The target is an Impact N-terminal domain-containing protein from Treponema: MEVLTKYVKFEETIKGSRFLSELIPCSSQAQAREILKAQKAKYADATHVVHAFITGNGAEVKGMSDDGEPSGTAGRPALDVLSGRGCTNLILTITRWFGGTLLGTGGLVKAYGNGAKGVIAAANEEGAFQPLVAKRAFTFNADYSLLKPIKNLMESGNFHFWNVKEDFGTEVTLTGEIQADEYETFASKLKDLSNGKINL

The starting design is an 80-residue minibinder: MKKRFTDEELSALAKYFKERLPNVKRVDAYEFEEDGEIYYAFEVIKEDGSRVLLKLFDYEGPLSEEEKEEILEKLREFAR

Predicted starting complex, target first:
């Protein structure tokens, strides 16, 4: 399972209609909706702003719309292509400016599918997809005398951390996230280092 | 006017139904927008690769326990 880490776009013109496909990182359904609202405002002159999104660590939450295209001709083709990539935490928008030529139902399915394929190909070329890393939160208090040994352990290169914070009070409180499959090893080393005083 | 499901509710429901259905590989939750209206659905993917999509009408988030049981019973009929 991979996640989108940066914005990617792909644009093409088909029978005079302009199609702009955009992949935008997001972590929730609520965020996908805010992004879609912003995209519709940005492209208020467009005929349609179609979307598909996938969220959840198992890609288990999905959504889509046709935004005035005939039912099943835009959002579904785009979502099907997106689902086939094996990714989550993104929204795809495909913005169309009508160019005066009707594409028919089959033409629309092909155009929106190709837009999704094109932006995914661009995202692969740009290295925009990265593995989803499972993380586990931690919090512990440590005596100030242990801070240097703990920092040496955390900086040893054996562990991957995110959002580590130190709050200085009577003891130092350390909070953050660690790669989930490293948690138990880290906890064991903390317990050893502290003679059993630090237990995650 | 209907209250939308949150991500957390949809993810939890997908897990809830998957855990209670035999021979199911995964359950996915969907949010559709058609004609300016929001619809929700659950797709059940069986171990044999077959798929069933159950669309919801007139449901609001969060679901009551009675509503979960009603939906689960319908999904069981499809999973058989």
């Amino acid at each position: 399972m991979e996640v989108l880490t940066k914005y990617v776009k792909f644009e093409e013109t088909i029978k005079g209609s302009r199609f702009l496909s955009e992949l935008i990182p997001c972590s929730s359904q609520a965020q996908a909706r805010e992004i879609l609202k912003a995209q519709k405002a940005k492209y208020a002159d467009a005929t349609h702003v179609v979307h598909a999104f996938i969220t959840g660590n198992g890609a288990e939450v999905k959504g889509m719309s046709d935004d005035g295209e005939p039912s099943g001709t835009a959002g579904r083709p785009a979502l099907d292509v997106l689902s086939g990539r094996g990714c989550t935490n993104l929204i795809l928008t495909i913005t169309r400016w009508f160019g005066g030529t009707l594409l028919g139902t089959g033409g629309l399915v092909k155009a929106y599918g190709n837009g999704a394929k094109g932006v995914i190909a661009a995202a692969n070329e740009e290295g925009a997809f990265q593995p989803l890393v499972a993380k586990r939160a931690f919090t512990f208090n440590a005596d100030y005398s242990l801070l240097k040994p703990i920092k040496n352990l955390m900086e040893s290169g054996n562990f991957h951390f995110w959002n580590v914070k130190e709050d200085f009070g009577t003891e130092v409180t350390l909070t953050g996230e660690i790669q989930a499959d490293e948690y138990e090893t880290f906890a064991s080393k903390l317990k050893d280092l502290s003679n059993g005083k630090i237990n995650l | 006017m209907k209250k939308r499901f949150t991500d957390e509710e949809l993810s939890a429901l997908a897990k809830y139904f998957k855990e209670r259905l035999p021979n199911v590989k995964r359950v996915d939750a969907y949010e559709f927008e058609e004609d300016g209206e929001i619809y929700y659905a659950f797709e059940v993917i069986k171990e044999d690769g077959s798929r069933v999509l159950l669309k919801l009408f007139d449901y609001e988030g969060p679901l009551s326990e009675e509503e979960k049981e009603e939906i689960l019973e319908k999904l069981r009929e499809f999973a058989r």

The site includes the target's strand from Val61 to Ser65, the loop before it, and nearby helices bearing Gln29, Arg33, Arg76 and Leu79. All structures and binding outcomes here are computed, not measured.

Trial 1. How do Ala29Glu, Tyr30Glu and Glu33His together look for binding?

Prediction: Poor; binding deteriorates. All three lie in the binder's first strand. Neither this variant nor the starting design, the first incumbent, docks reliably, so contacts cannot explain the loss.

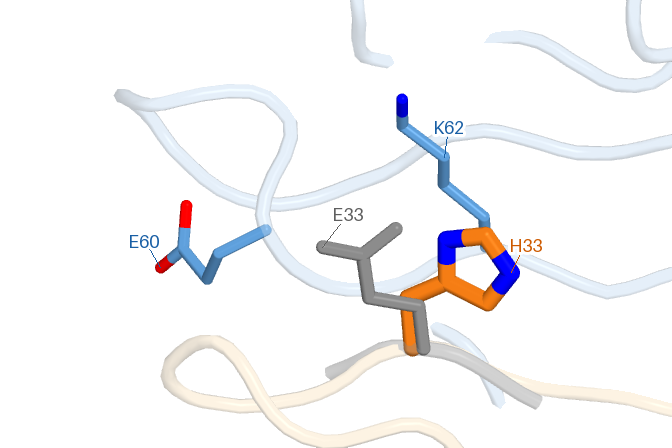
Glu33His near target Glu60 and Lys62, with the old binder laid onto the new pose (old side chain gray, new orange, target residues blue). Throughout, dashed lines are the polar contacts of just the one model drawn; the text goes by what most predictions agree on, which may be fewer bonds.

Trial 2. Does the variant with Asp7Ser, Arg26Tyr and Phe32Ser gain or lose affinity?

Prediction: It loses affinity. The changes span the first helix and first strand, and with placement still uncertain, none can be singled out.

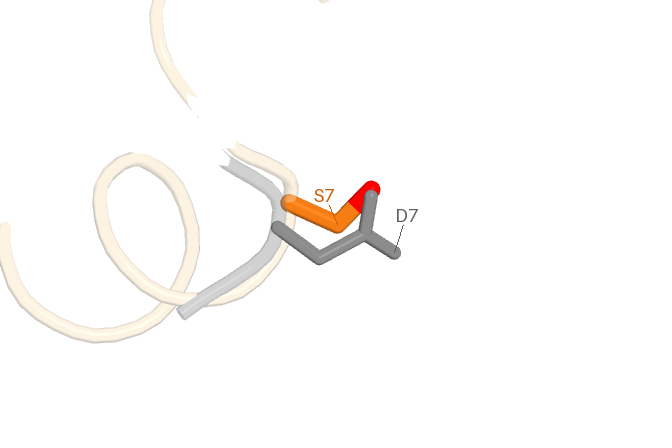
Asp7Ser, with the old binder overlaid on the new pose and no target residue near enough to draw.

Trial 3. Ser11His: keep or toss, binding-wise?

Prediction: Either; binding is about the same. A larger ring at this helix position leaves the docking unresolved, and serine stays.

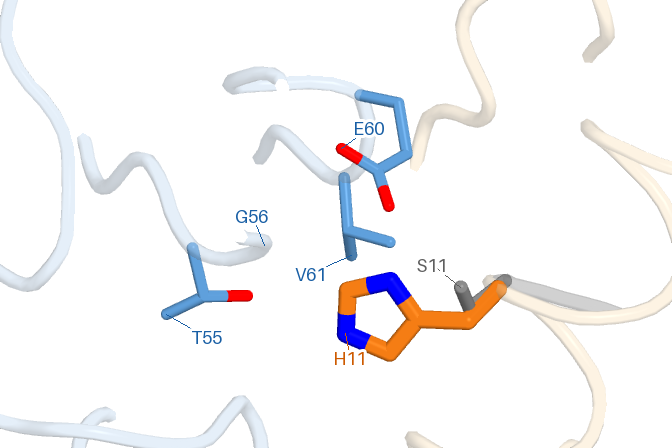
Ser11His beside target Thr55, Glu60 and Val61.

Trial 4. Is the variant with Arg4Trp, Leu10Asn and Arg26Ile predicted to bind more strongly?

Prediction: No, it appears to bind more weakly. A loop, a helix and a strand change at once, with no dependable pose to show why it matters.

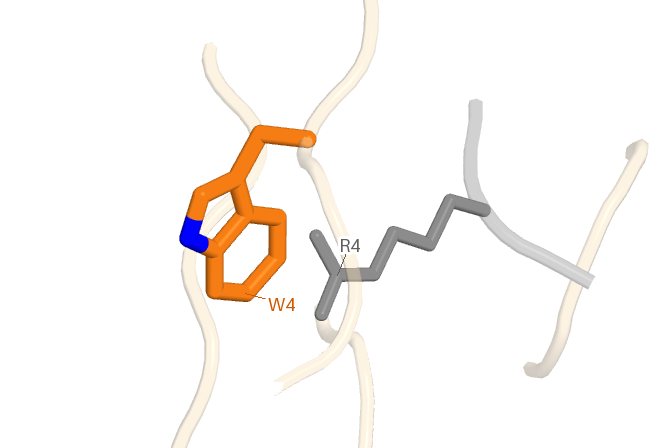
Arg4Trp, with the old binder overlaid on the new pose and no target residue within drawing range.

Trial 5. Briefly: Glu31Pro and binding?

Prediction: Impairs it. Proline lacks the backbone NH used in strand pairing, a plausible cause, though no settled pose confirms it.

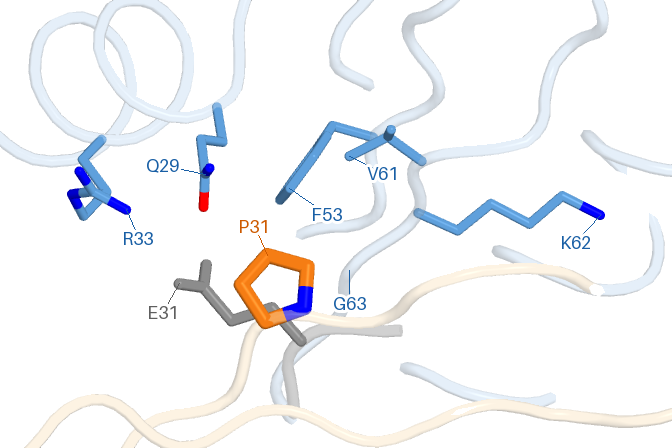
Glu31Pro near target Gln29, Arg33, Phe53 and Lys62.

Trial 6. How does Leu10Ile look for binding?

Prediction: Unremarkable, with binding essentially unchanged. The variant does take a defined pose, with Ile10 of its first helix against target Val61, but the change is not carried forward.

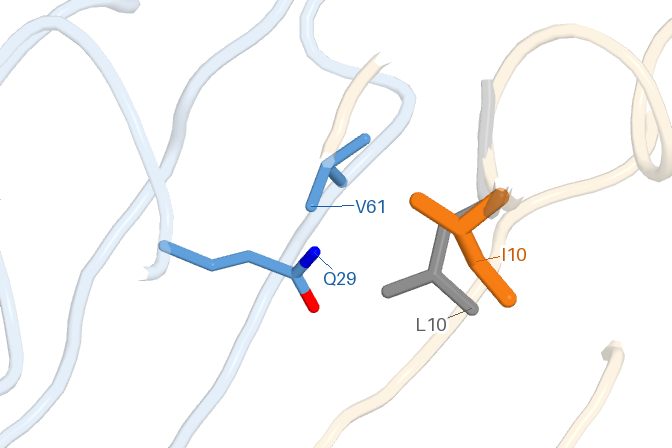
Leu10Ile beside target Gln29 and Val61.

Trial 7. Does the Ala29Asp variant gain or lose affinity compared with the incumbent?

Prediction: It loses affinity. Aspartate generally suits strands poorly, which may matter here, but there are no trustworthy contacts to consult.

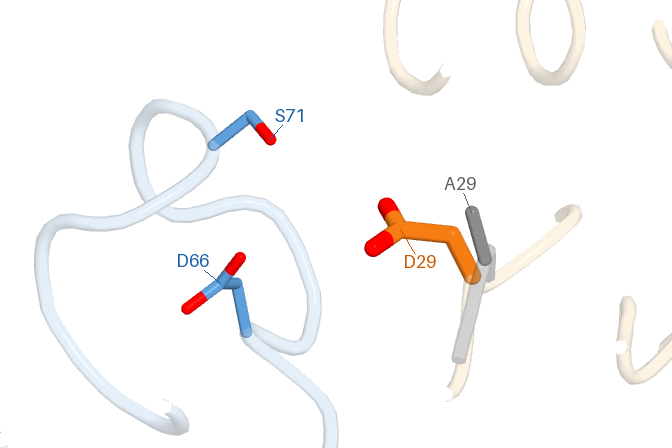
Ala29Asp near target Asp66 and Ser71, with the old binder overlaid on the new pose.

Trial 8. Phe32Ile: keep or toss?

Prediction: Keep; binding improves. The new incumbent docks in a definite position, with Ile32 against target Met64. Beta-branched isoleucine favors strands and may fit that methionine better than the ring does.

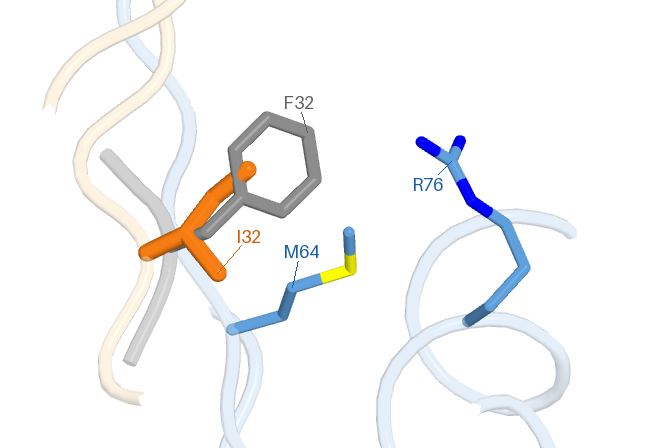
Phe32Ile beside target Met64 and Arg76.

Trial 9. Is the Asp28Lys variant predicted to bind more strongly?

Prediction: No, it appears to bind far more weakly. Asp28, in the binder's first strand, forms a salt bridge with target Lys62. Lysine presumably turns that attraction into repulsion, and the defined pose is lost.

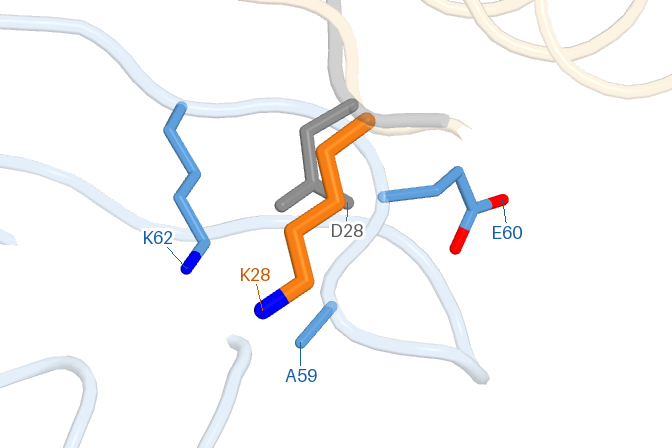
Asp28Lys near target Ala59, Glu60 and Lys62.

Trial 10. Briefly: Tyr30Ile and binding?

Prediction: Improves it greatly, and the change is kept. Tyrosine at this strand position rests on target Lys62 and Leu79; isoleucine retains both and adds Gly63. The smaller side chain may let the strand seat more closely. Elsewhere, binder Asp7 gains a hydrogen bond to target Gln29, and binder Asp28 and Glu31 reach target Glu60 and Phe53 respectively, although binder Glu33 leaves target Ser65.

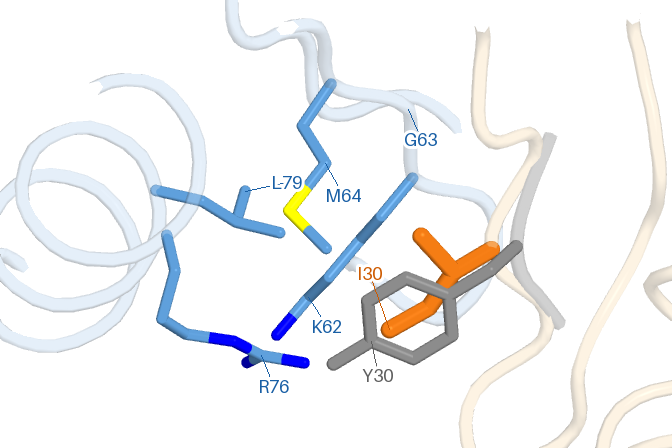
Tyr30Ile among target Lys62, Gly63, Met64, Arg76 and Leu79.

Trial 11. How do Arg4Ala, Ile30Trp and Arg51Trp look for binding?

Prediction: Very poor; binding deteriorates sharply and the docking becomes uncertain. In the incumbent, Arg4 touches target Arg33, and Arg51, in the third strand, forms a salt bridge with target Asp80. Tryptophan may be too bulky at position 30, but its effect is not isolated.

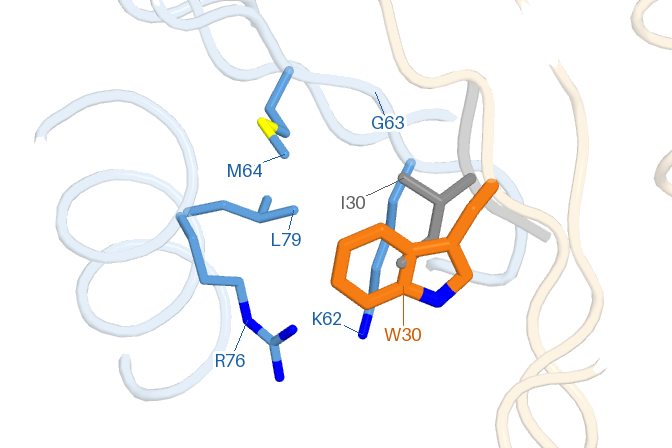
Ile30Trp among target Lys62, Gly63, Met64, Arg76 and Leu79.

Trial 12. Does the variant with Ile30Phe, Glu33Leu and Phe57Glu gain or lose affinity?

Prediction: It gains affinity, and all three changes enter the incumbent. Phe30 gives up target Gly63 but adds Met64 and Arg76. Leu33 preserves the backbone hydrogen bond to target Met64 and newly lies against His51 and Ser65. Binder loop position 57 makes no lasting contact either way. Broader packing plausibly outweighs the loss of binder Arg51's salt bridge, though the credit cannot be divided.

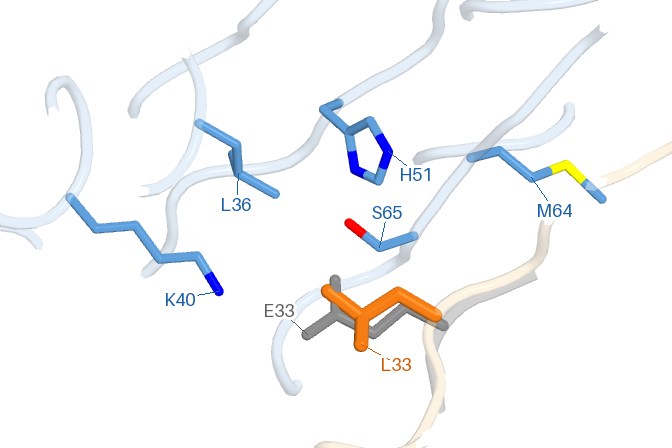
Glu33Leu near target Leu36, Lys40, His51, Met64 and Ser65.

Trial 13. Phe30Leu: keep or toss?

Prediction: Either; binding is about the same, so Phe30 stays. Of the ring's target partners, leucine retains only Lys62. Recovered contacts may compensate, including binder Ala14 with target Glu60 and binder Arg51 with target Asp80.

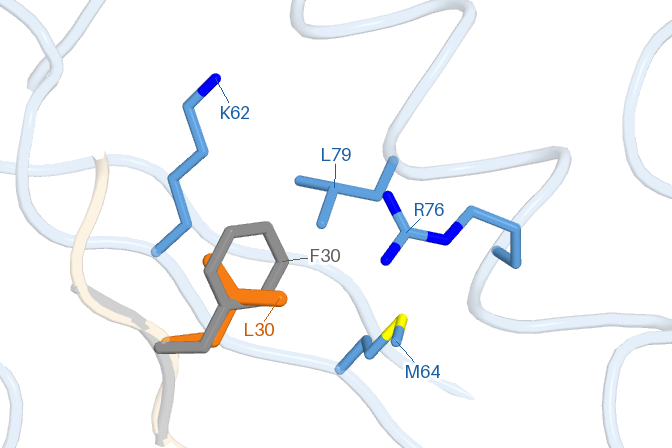
Phe30Leu among target Lys62, Met64, Arg76 and Leu79.

Trial 14. Is the variant with Arg4Asn, Ser11Glu and Leu53Arg predicted to bind more strongly?

Prediction: No, it appears weaker. Binder Ser11 hydrogen-bonds to target Glu60, whereas glutamate loses that bond and sets acid beside acid. In the third strand, Leu53 only grazes target Arg76, and arginine brings a like charge close. Asn4 scarcely reaches target Arg33. Repulsion is a likely contributor, but no change is tested alone.

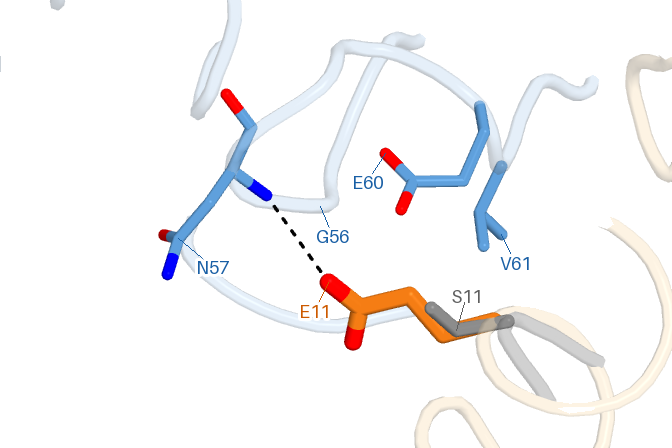
Ser11Glu near target Gly56, Asn57, Glu60 and Val61.

Trial 15. Briefly: Asp7Gly and binding?

Prediction: Impairs it. From the binder's first helix, Asp7 nestles against target Ser28 and Gln29 and hydrogen-bonds to Gln29 and Thr55. Glycine offers only a backbone bond to Gln29, so the helix probably loses a polar anchor.

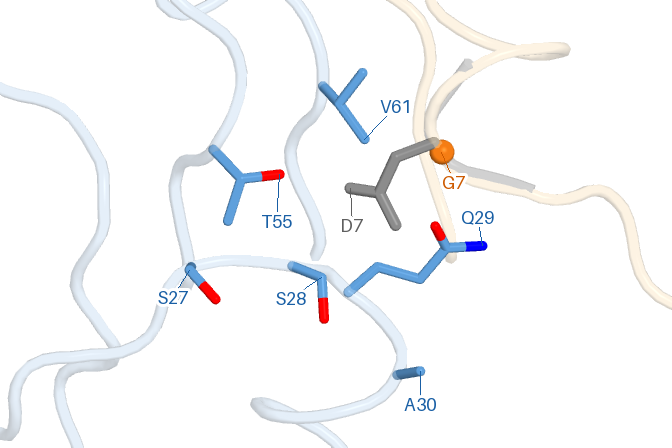
Asp7Gly near target Ser28, Gln29 and Thr55.

Trial 16. How does Ala29Arg look for binding?

Prediction: Poor; binding deteriorates. Both residues pair through their backbones with target Glu60 and Lys62, and arginine even adds contact with Val61. However, binder Arg4 and Phe5 lose their respective contacts with target Arg33 and Gln29, suggesting that the long side chain displaces the binder's opening loop.

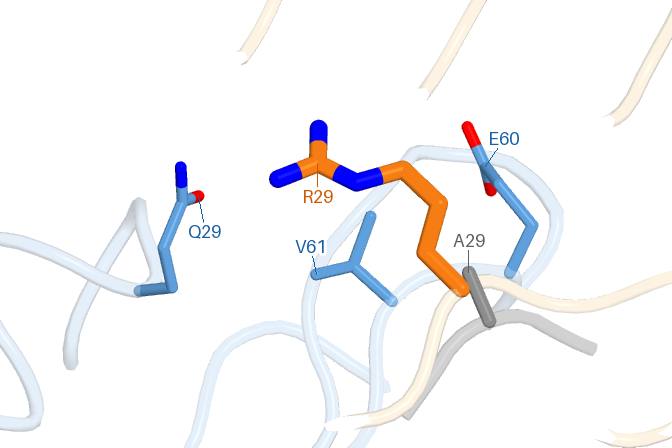
Ala29Arg beside target Gln29, Glu60 and Val61.

Trial 17. Does the Glu31Leu variant gain or lose affinity?

Prediction: It loses a great deal. Leucine preserves this strand residue's packing against target Gln29 and Phe53 and its backbone bonds to Lys62 and Met64. Only the salt bridge to target Arg33 disappears, which points to that charge pair as a major support.

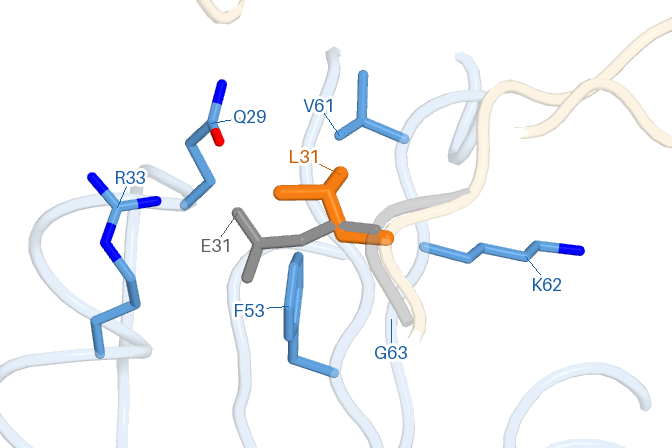
Glu31Leu near target Gln29, Arg33, Phe53 and Lys62.

Trial 18. Arg26Ile, Ile32Glu and Leu33Gln: keep or toss?

Prediction: Toss; binding worsens greatly. Ile26 loses arginine's hydrogen bonds to the target backbone at Gly58 and Ala59. Glu32 still touches target Met64 but puts a charge against a nonpolar side chain, while Gln33 keeps target His51 and loses Ser65. Any of these first-strand changes could contribute.

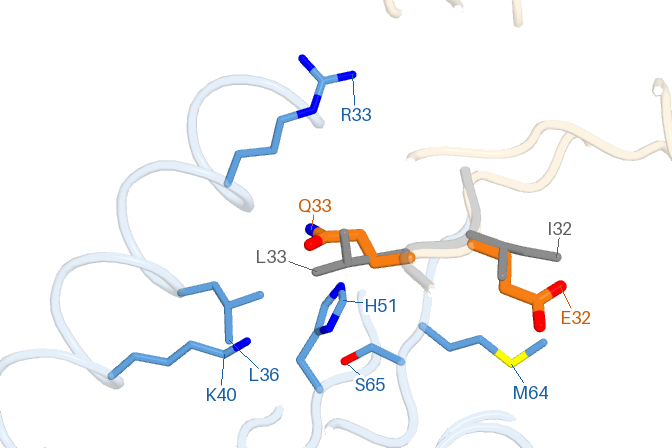
Leu33Gln and Ile32Glu near target Arg33, His51, Met64 and Ser65.

The best design comes from trial 12 and is predicted to bind far better than the start. It differs by Tyr30Phe, Phe32Ile, Glu33Leu and Phe57Glu: MKKRFTDEELSALAKYFKERLPNVKRVDAFEILEDGEIYYAFEVIKEDGSRVLLKLEDYEGPLSEEEKEEILEKLREFAR

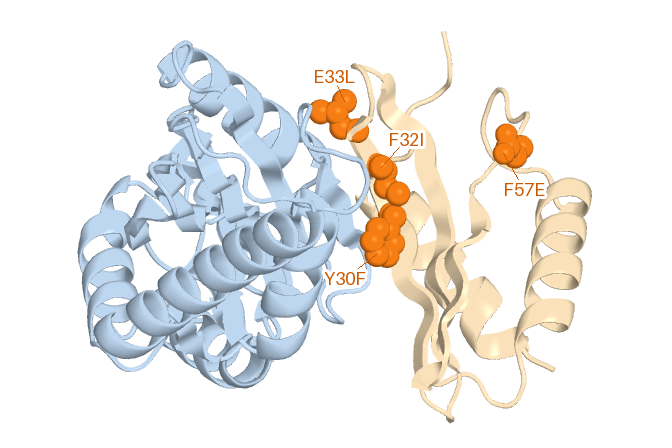
The whole final complex, target pale blue and binder pale orange, with side chains that differ from the start as orange spheres.

The predictions favor a binder strand whose positions 29, 31 and 33 pair with the target backbone at Glu60, Lys62 and Met64. Along it, they favor acids at 28 and 31, facing target Lys62 and Arg33, and a small alanine at 29. Nonpolar side chains supply the packing: isoleucine, leucine or phenylalanine at 30, isoleucine at 32 and, less certainly, leucine at 33. On the binder's helix, Asp7 provides hydrogen bonds to target Gln29 and Thr55.

The predictions disfavor removing these three acids, placing proline at 31, or using tyrosine at 30 or a charged residue at 29. Combined changes also caution against tryptophan at 30, glutamate at 32, and new like charges beside target Glu60 or Arg76.